Student: This site on a MarR family transcriptional regulator from Bacteroidota mixes greasy helical surface with lysines and arginine. How does a binder cover the one while accommodating the other?

The target sequence is: MPLEKDIKQKSFKNPYNKLTVNLMYTNGWLTNRYAQILKPYKLSKPQYNVLKILHQIYPQPANINFIIERMVDKMSNVSRLVDKLIAKQLVIKVKSTEDLRSVNVALTAKGVILLQELSSKIVESEINFIGLNEAETDLLNSLLEKTRNYKIINP

The starting minibinder, 89 residues long, is: MSDDFRERLEDFEEVYEELLDDAQDSRNADEFLQLFNQFQQAFDDLLDDVLDDDDLDDDDIDEAADDFMRFYSRQNRRFVRQFADFLNQ

Here is the predicted structure of the unmutated complex.
């Protein structure tokens, strides 16, 4: 369905205008898709992102700042997310040897197993709902990166 | 879904309507994007609360989460349409 029909818009002034709106719409559309995939696992997207970050260094623990620095959404309350994941037994607290006042956290075995299953579901789902071939996907990724870096390269 | 849960949805619906009104009055793209980020955060917070609700059974949680996702999809289309209107001014 074209963007115009999705948002009930008659026309756009130009293709740059349409691109800007399209990116905002697509972000919300993806949010809903990932929420649907995550619902059977009782996880929100920010909770899933925390698990993914911890998995990158598994089995090593991380402090909260490590997670904050790697979160895509900087508005998320990482401490609250971690507390929820600890309550679900997907993450555990670990004592820091460098700063006893800081909280270090690591994935549990349950967390690793759940994340492996969920990662397989996400990969399968993304291939199906993205609907682009690899060449188109590679090109789109490159164009998005180019757009974000334009002012840095051409000040 | 429970009466308590519907009250929370109504509270968030009021927040979303205020965000949409503020977005209509936005003077620049940075203000609009800040409001859009607040809209996204409200969805994440509400969905977190639904998924972690100890008073609901799993079937009620599934129904409530589906309702929030449908509500979010509607409000996202409205918000994006407001952005398109803002850019055309």
């Amino acid at each position: 369905m074209p963007l115009e029909k999705d948002i009930k818009q008659k026309s756009f002034k130009n293709p740059y205008n349409k691109l800007t709106v399209n990116l905002m719409y697509t972000n919300g559309w993806l949010t809903n898709r990932y929420a649907q995939i995550l619902k059977p696992y009782k996880l929100s997207k920010p909770q899933y992102n925390v698990l993914k970050i911890l998995h990158q260094i598994y089995p090593q623990p991380a402090n909260i700042n490590f997670i904050i620095e790697r979160m895509v959404d900087k508005m998320s309350n990482v401490s609250r997310l971690v507390d929820k994941l600890i309550a679900k037994q997907l993450v555990i607290k670990v004592k820091s040897t460098e700063d006893l006042r800081s909280v270090n956290v690591a994935l549990t075995a349950k967390g690793v197993i759940l994340l492996q299953e969920l990662s397989s579901k996400i990969v399968e789902s993304e291939i199906n709902f993205i609907g682009l071939n690899e060449a188109e996907t590679d090109l789109l990724n490159s164009l998005l990166e180019k757009t974000r870096n334009y002012k840095i390269i051409n000040p | 879904m429970s009466d308590d849960f519907r009250e929370r949805l109504e509270d968030f619906e009021e927040v979303y309507e205020e965000l949409l009104d503020d977005a209509q009055d936005s003077r620049n793209a940075d203000e609009f994007l800040q409001l859009f980020n607040q809209f996204q955060q409200a969805f994440d917070d509400l969905l977190d609360d639904v998924l972690d609700d100890d008073d609901l059974d799993d079937d009620d949680i599934d129904e409530a989460a589906d309702d929030f996702m449908r509500f979010y999809s509607r409000q996202n289309r409205r918000f994006v349409r407001q952005f398109a209107d803002f850019l055309n001014q």

Tutor: It begins with hydrophobic residues around target M24 and aspartates facing target K39, K42, R80 and K84. Every structure and binding effect here comes from computation, not experiment.

Student: Does mutating the binder from F to M at position 32, D to Q at 48 and D to F at 49 favour binding or disfavour it?

Tutor: Neither, the prediction suggests, so the starting design remains the current lead. Position 32 leaves target M24, and salt bridges from 48 and 49 to target R80 and K84 disappear. New packing by binder Q48, including against target L81, may compensate.

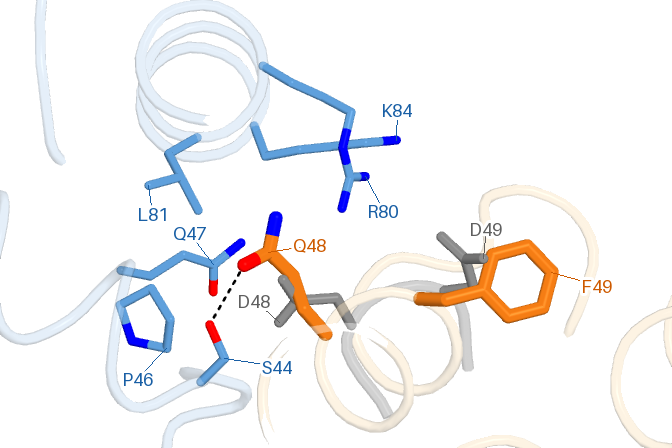
D to Q at 48 and D to F at 49 near target S44, R80 and K84, with old side chains gray, new ones orange and target residues blue. Each close-up shows one of several predicted models, with close polar atoms joined by dashes; the text counts only contacts that most of the models share.

Student: Do S to Y at 73 and V to F at 80 reduce the binder's hold?

Tutor: Yes, the predicted hold is reduced. Binder Y73 gains a hydrogen bond to target Y25, and F80 trades target I7 for V21, but the second helix loses contacts with target M24, A35 and M75. The added bulk may shift the binder.

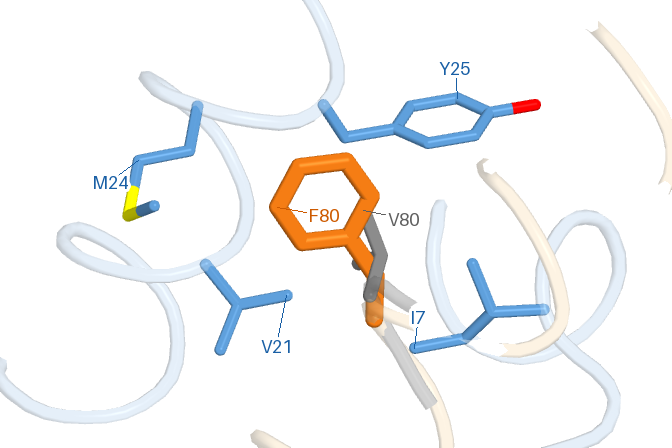
V to F at 80 among target I7, V21, M24 and Y25.

Student: Should I expect L to Y at 51 to leave binding intact or change it?

Tutor: Expect a change for the better, making this the current lead. Like leucine, tyrosine rests against target K42 and L43. Its broad ring may cover their hydrocarbon portions better, while its hydroxyl suits a polar neighbourhood.

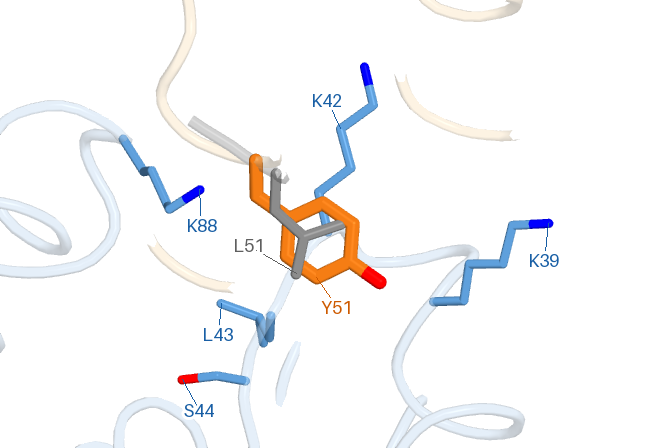
L to Y at 51 beside target K42 and L43.

Student: Where does the variant with D to E at 66 and R to A at 77 land relative to the current lead?

Tutor: On par in the prediction, so it is set aside. Binder E66 preserves the salt bridge to target K39, and A77 touches target I7 where arginine touched D6. The long arginine seems dispensable in this pairing.

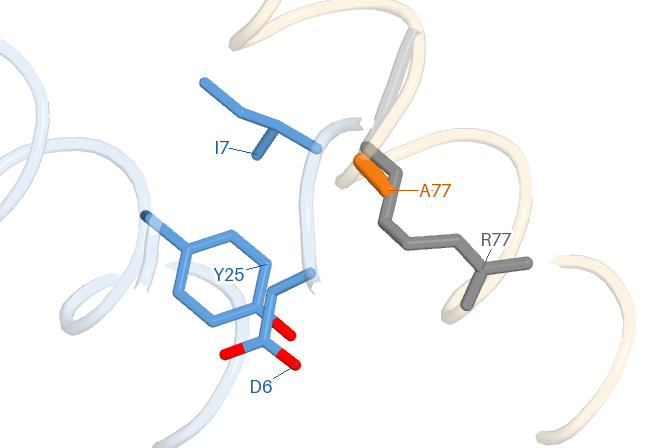
R to A at 77 near target D6, I7 and Y25.

Student: Does D to E at 58 help binding or hinder it?

Tutor: Neither, as modelled. The salt bridge to target K42 is lost without evident cost, perhaps because water competes well for exposed charges.

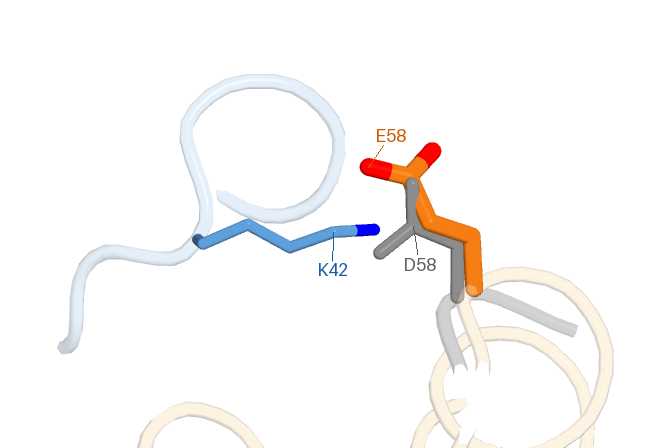
D to E at 58 with target K42.

Student: Does D to E at 62 loosen the hold?

Tutor: No, the computed hold is about the same. Aspartate packs against target K39 and makes a hydrogen bond involving backbone. Glutamate forms a salt bridge with that lysine instead, apparently an even exchange.

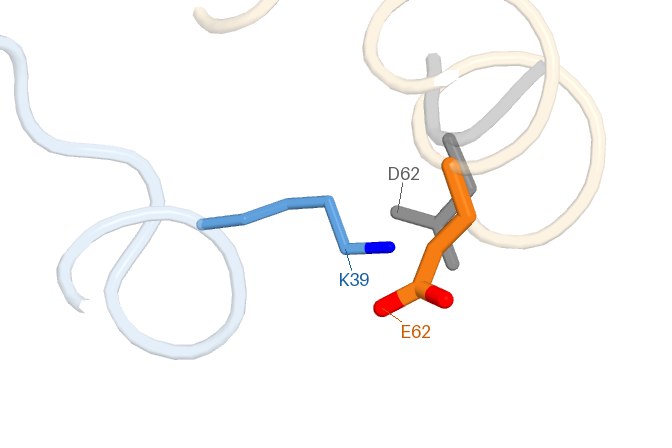
D to E at 62 with target K39.

Student: Will L to M at 33 alter binding?

Tutor: It should leave it intact. Both hydrophobic side chains lie against target M24. None of these three single mutations is carried forward.

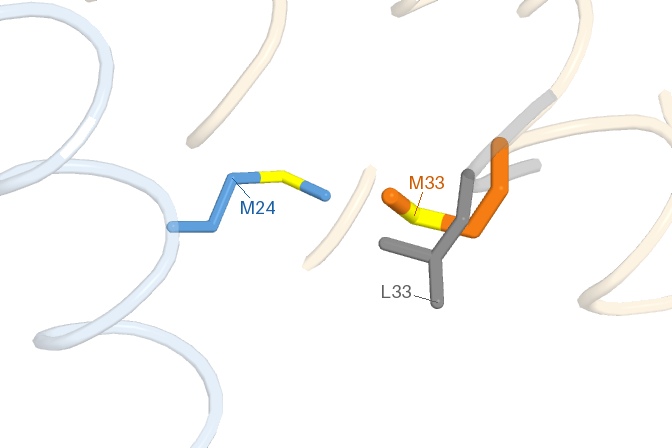
L to M at 33 with target M24.

Student: Where does D to Q at 44 with V to S at 80 land?

Tutor: Above the current lead in predicted binding, and it takes over. Binder Q44 stays against target P46 and adds a hydrogen bond to the K45 backbone. Binder S80 gives up target M24 but keeps I7 and Y25, while binder F36, Q40 and N76 gain contacts. A smaller residue may let the helices settle, though either mutation could be responsible.

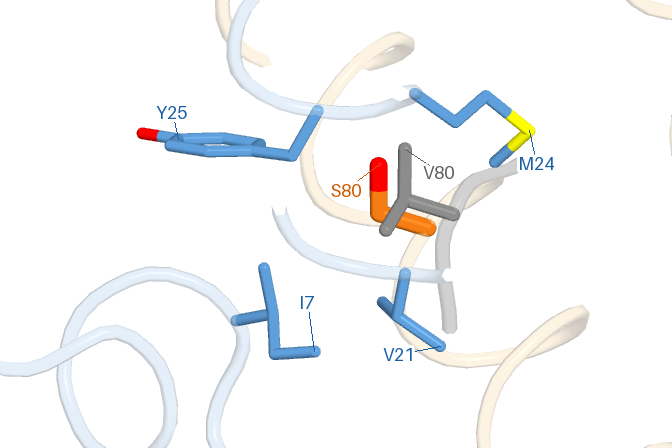
V to S at 80 among target I7, V21, M24 and Y25.

Student: Do D to N at 48, F to W at 83 and N to F at 88 favour binding?

Tutor: They are predicted to disfavour it. Binder N48 keeps its hydrogen bond to target S44 but loses Q47 and K84. Binder W83 gains one to target T20, while F88 replaces bonds to the target's S11 and K13 backbone with packing. Lost polar contacts may outweigh the larger rings.

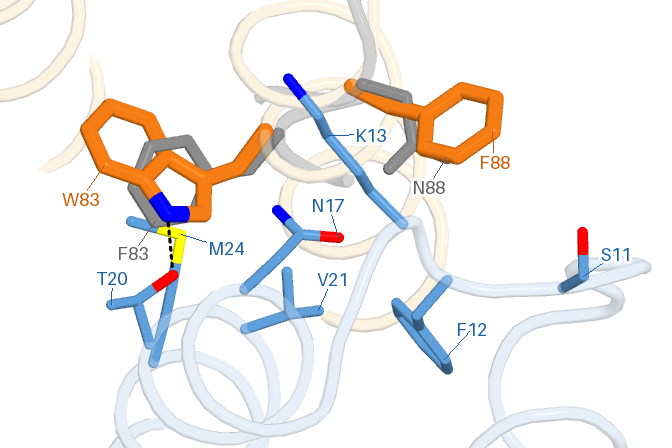
N to F at 88 and F to W at 83 near target S11, F12, K13, T20 and M24.

Student: Do Q to H at 41, F to L at 43 and S to E at 80 weaken the hold?

Tutor: Yes, the modelled hold is far weaker. Binder H41 gains a hydrogen bond to target D73, but L43 loses the phenylalanine's packing on target T31 and A35, and binder Q40 loses its hydrogen bonds. Binder E80 puts a charge among target I7, V21 and M24, where shedding water is probably costly.

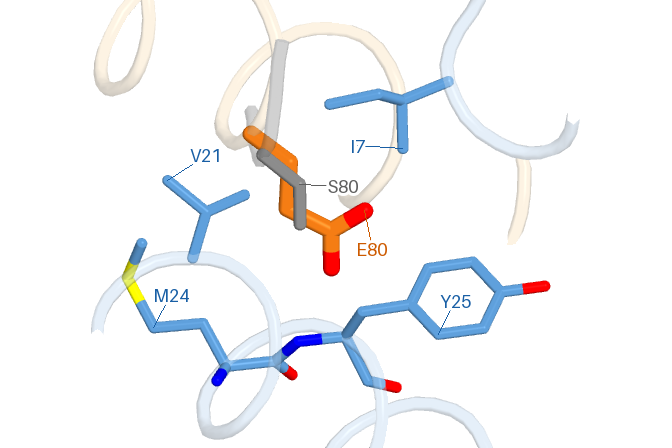
S to E at 80 among target I7, V21, M24 and Y25.

Student: Should L to I at 33, D to E at 58 and D to S at 62 change binding?

Tutor: Yes, the prediction improves, and this becomes the current lead. Binder I33 still meets target M24, E58 only grazes target K42, and S62 adds a hydrogen bond to target K39. Since the mutation at 58 did little alone, the other two are likelier contributors, but neither is isolated.

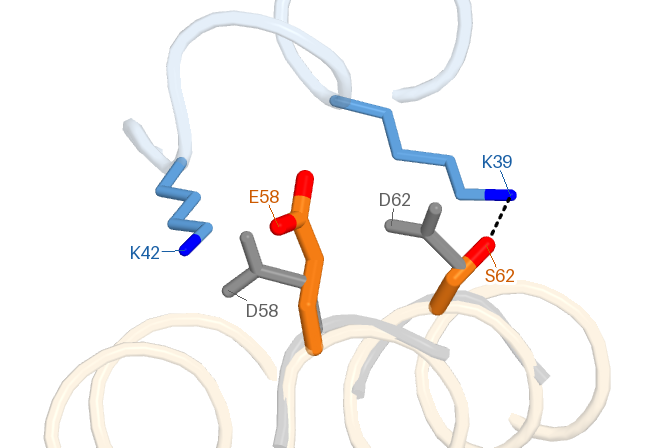
D to S at 62 and D to E at 58 with target K39 and K42.

Student: Where does F to L at 12 land?

Tutor: Below the current lead, by the computation. Neither side chain steadily touches the target, yet binder I33, F36 and F43 lose contacts. Perhaps the ring in the first helix supports the binding helices from behind.

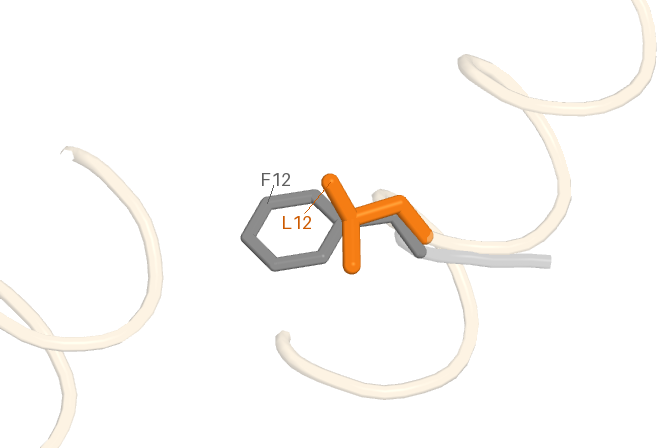
F to L at 12, with no target residue close enough to draw.

Student: Does Y to H at 72 favour binding or disfavour it?

Tutor: Neither, it appears from the model. Histidine keeps the packing on target G28, T31 and N32 and adds a hydrogen bond to N32. The loss of binder Q40's hydrogen bonds may offset that.

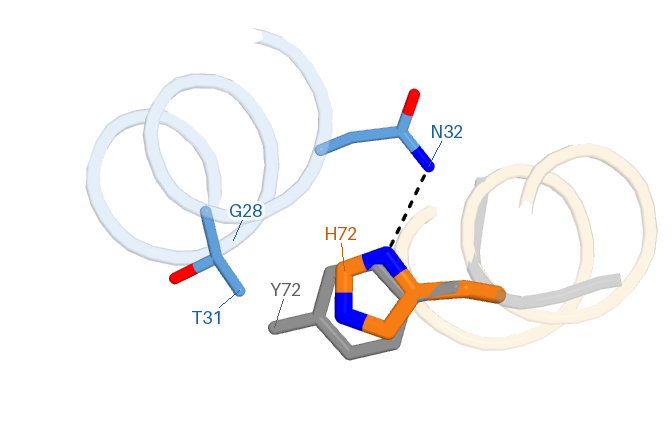
Y to H at 72 against target G28, T31 and N32.

Student: Does S to A at 73 reduce the hold?

Tutor: No, the predicted hold is unaffected. Both small residues merely brush target N32, so the hydroxyl seems to contribute little.

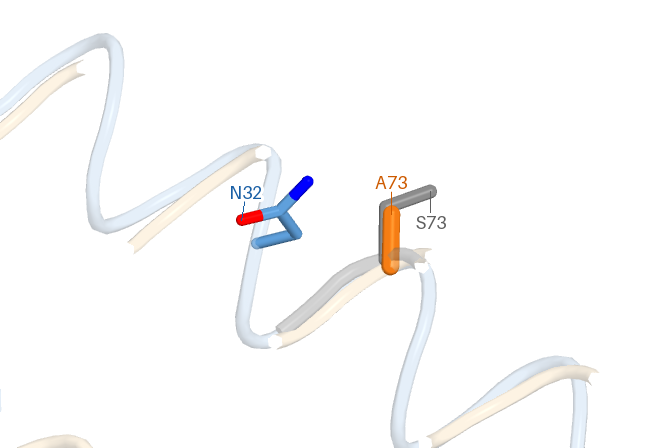
S to A at 73 near target N32.

Student: Do D to R at 3 and Q to N at 40 leave binding intact?

Tutor: They are expected to. Position 3 makes no steady target contact. The shorter binder N40 loses hydrogen bonds to target N27 and T31, so these may matter less than they appear to.

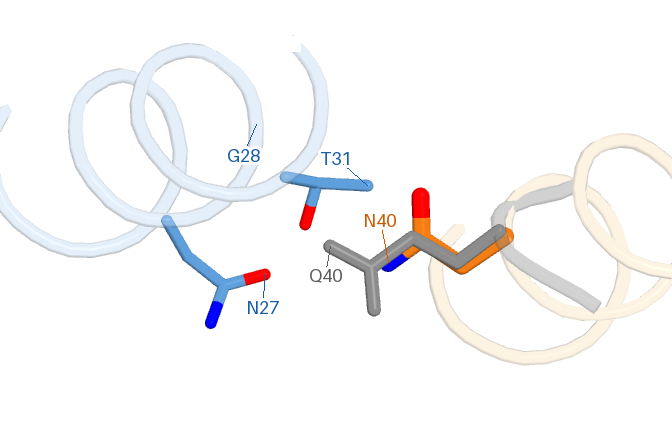
Q to N at 40 near target N27, G28 and T31.

Student: Where does the variant with Y to F at 16, M to I at 69 and Y to H at 72 land?

Tutor: Level with the current lead in the model. Position 16 stays out of contact. Binder I69 keeps target A35 and Q36 but leaves K39, and H72 again bonds to target N32, suggesting a tolerant patch.

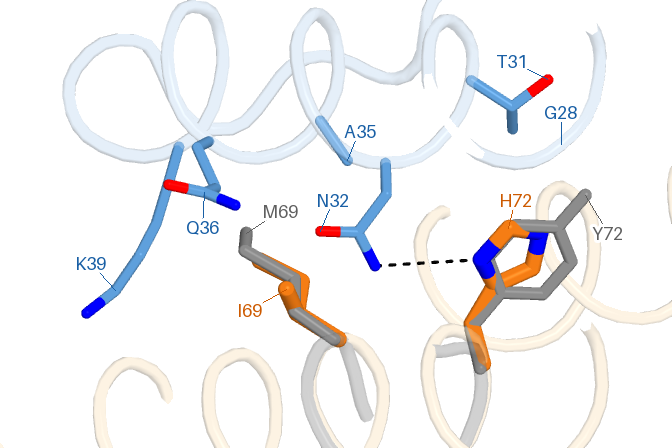
M to I at 69 and Y to H at 72 near target N32, A35, Q36 and K39.

Student: Does D to Q at 85 help or hinder binding?

Tutor: Neither, as predicted, although a hydrogen bond to target Q9 fades to a slight touch. That bond seems to add little.

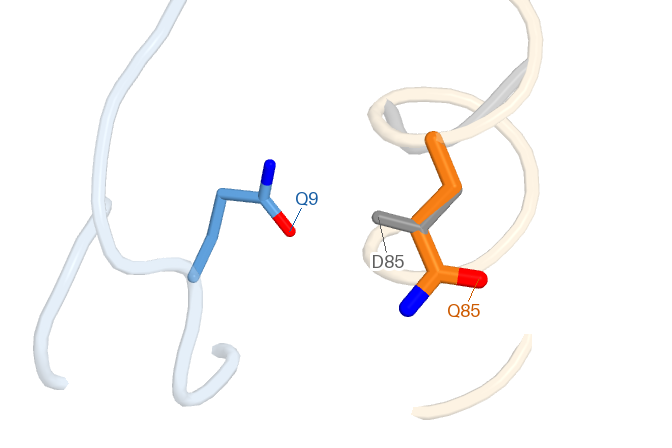
D to Q at 85 with target Q9.

Student: Which design comes out best?

Tutor: The one combining L to I at 33, D to Q at 44, L to Y at 51, D to E at 58, D to S at 62 and V to S at 80. Its predicted binding is far better than the start's, with a confidently modelled interface.

Its sequence is: MSDDFRERLEDFEEVYEELLDDAQDSRNADEFIQLFNQFQQAFQDLLDDVYDDDDLDEDDISEAADDFMRFYSRQNRRFSRQFADFLNQ

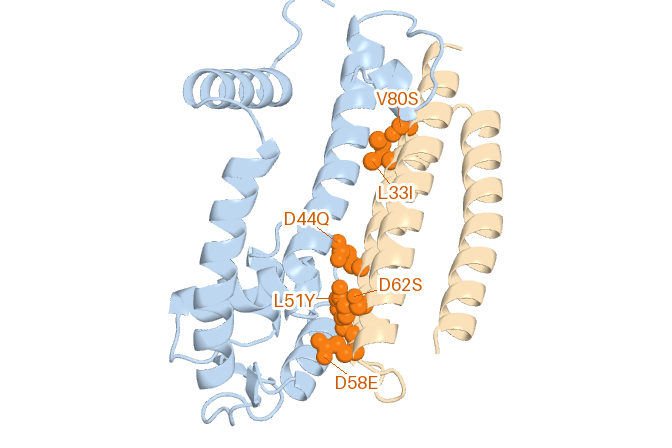
The final complex, with the target pale blue, the binder pale orange and side chains that differ from the start as orange spheres.

Student: So what does this target want?

Tutor: The predictions favour hydrophobic binder residues at 33, 36 and 83 around target M24, rings at 43 and 72 near target T31, and tyrosine at 51 against target K42 and L43, the only gain traced to a single mutation. The best design also has neutral polar residues at 44 and 62, a small one at 80, and N88 bonding to target backbone. Acids at 45, 48, 49, 52 and 66 meet the target's basic residues, though not every salt bridge seems necessary.

They argue against replacing binder F12 with leucine. More tentatively, since these mutations came in groups, they argue against bulk or charge at 80, losing the ring at 43, and trading polar contacts at 48 and 88 away.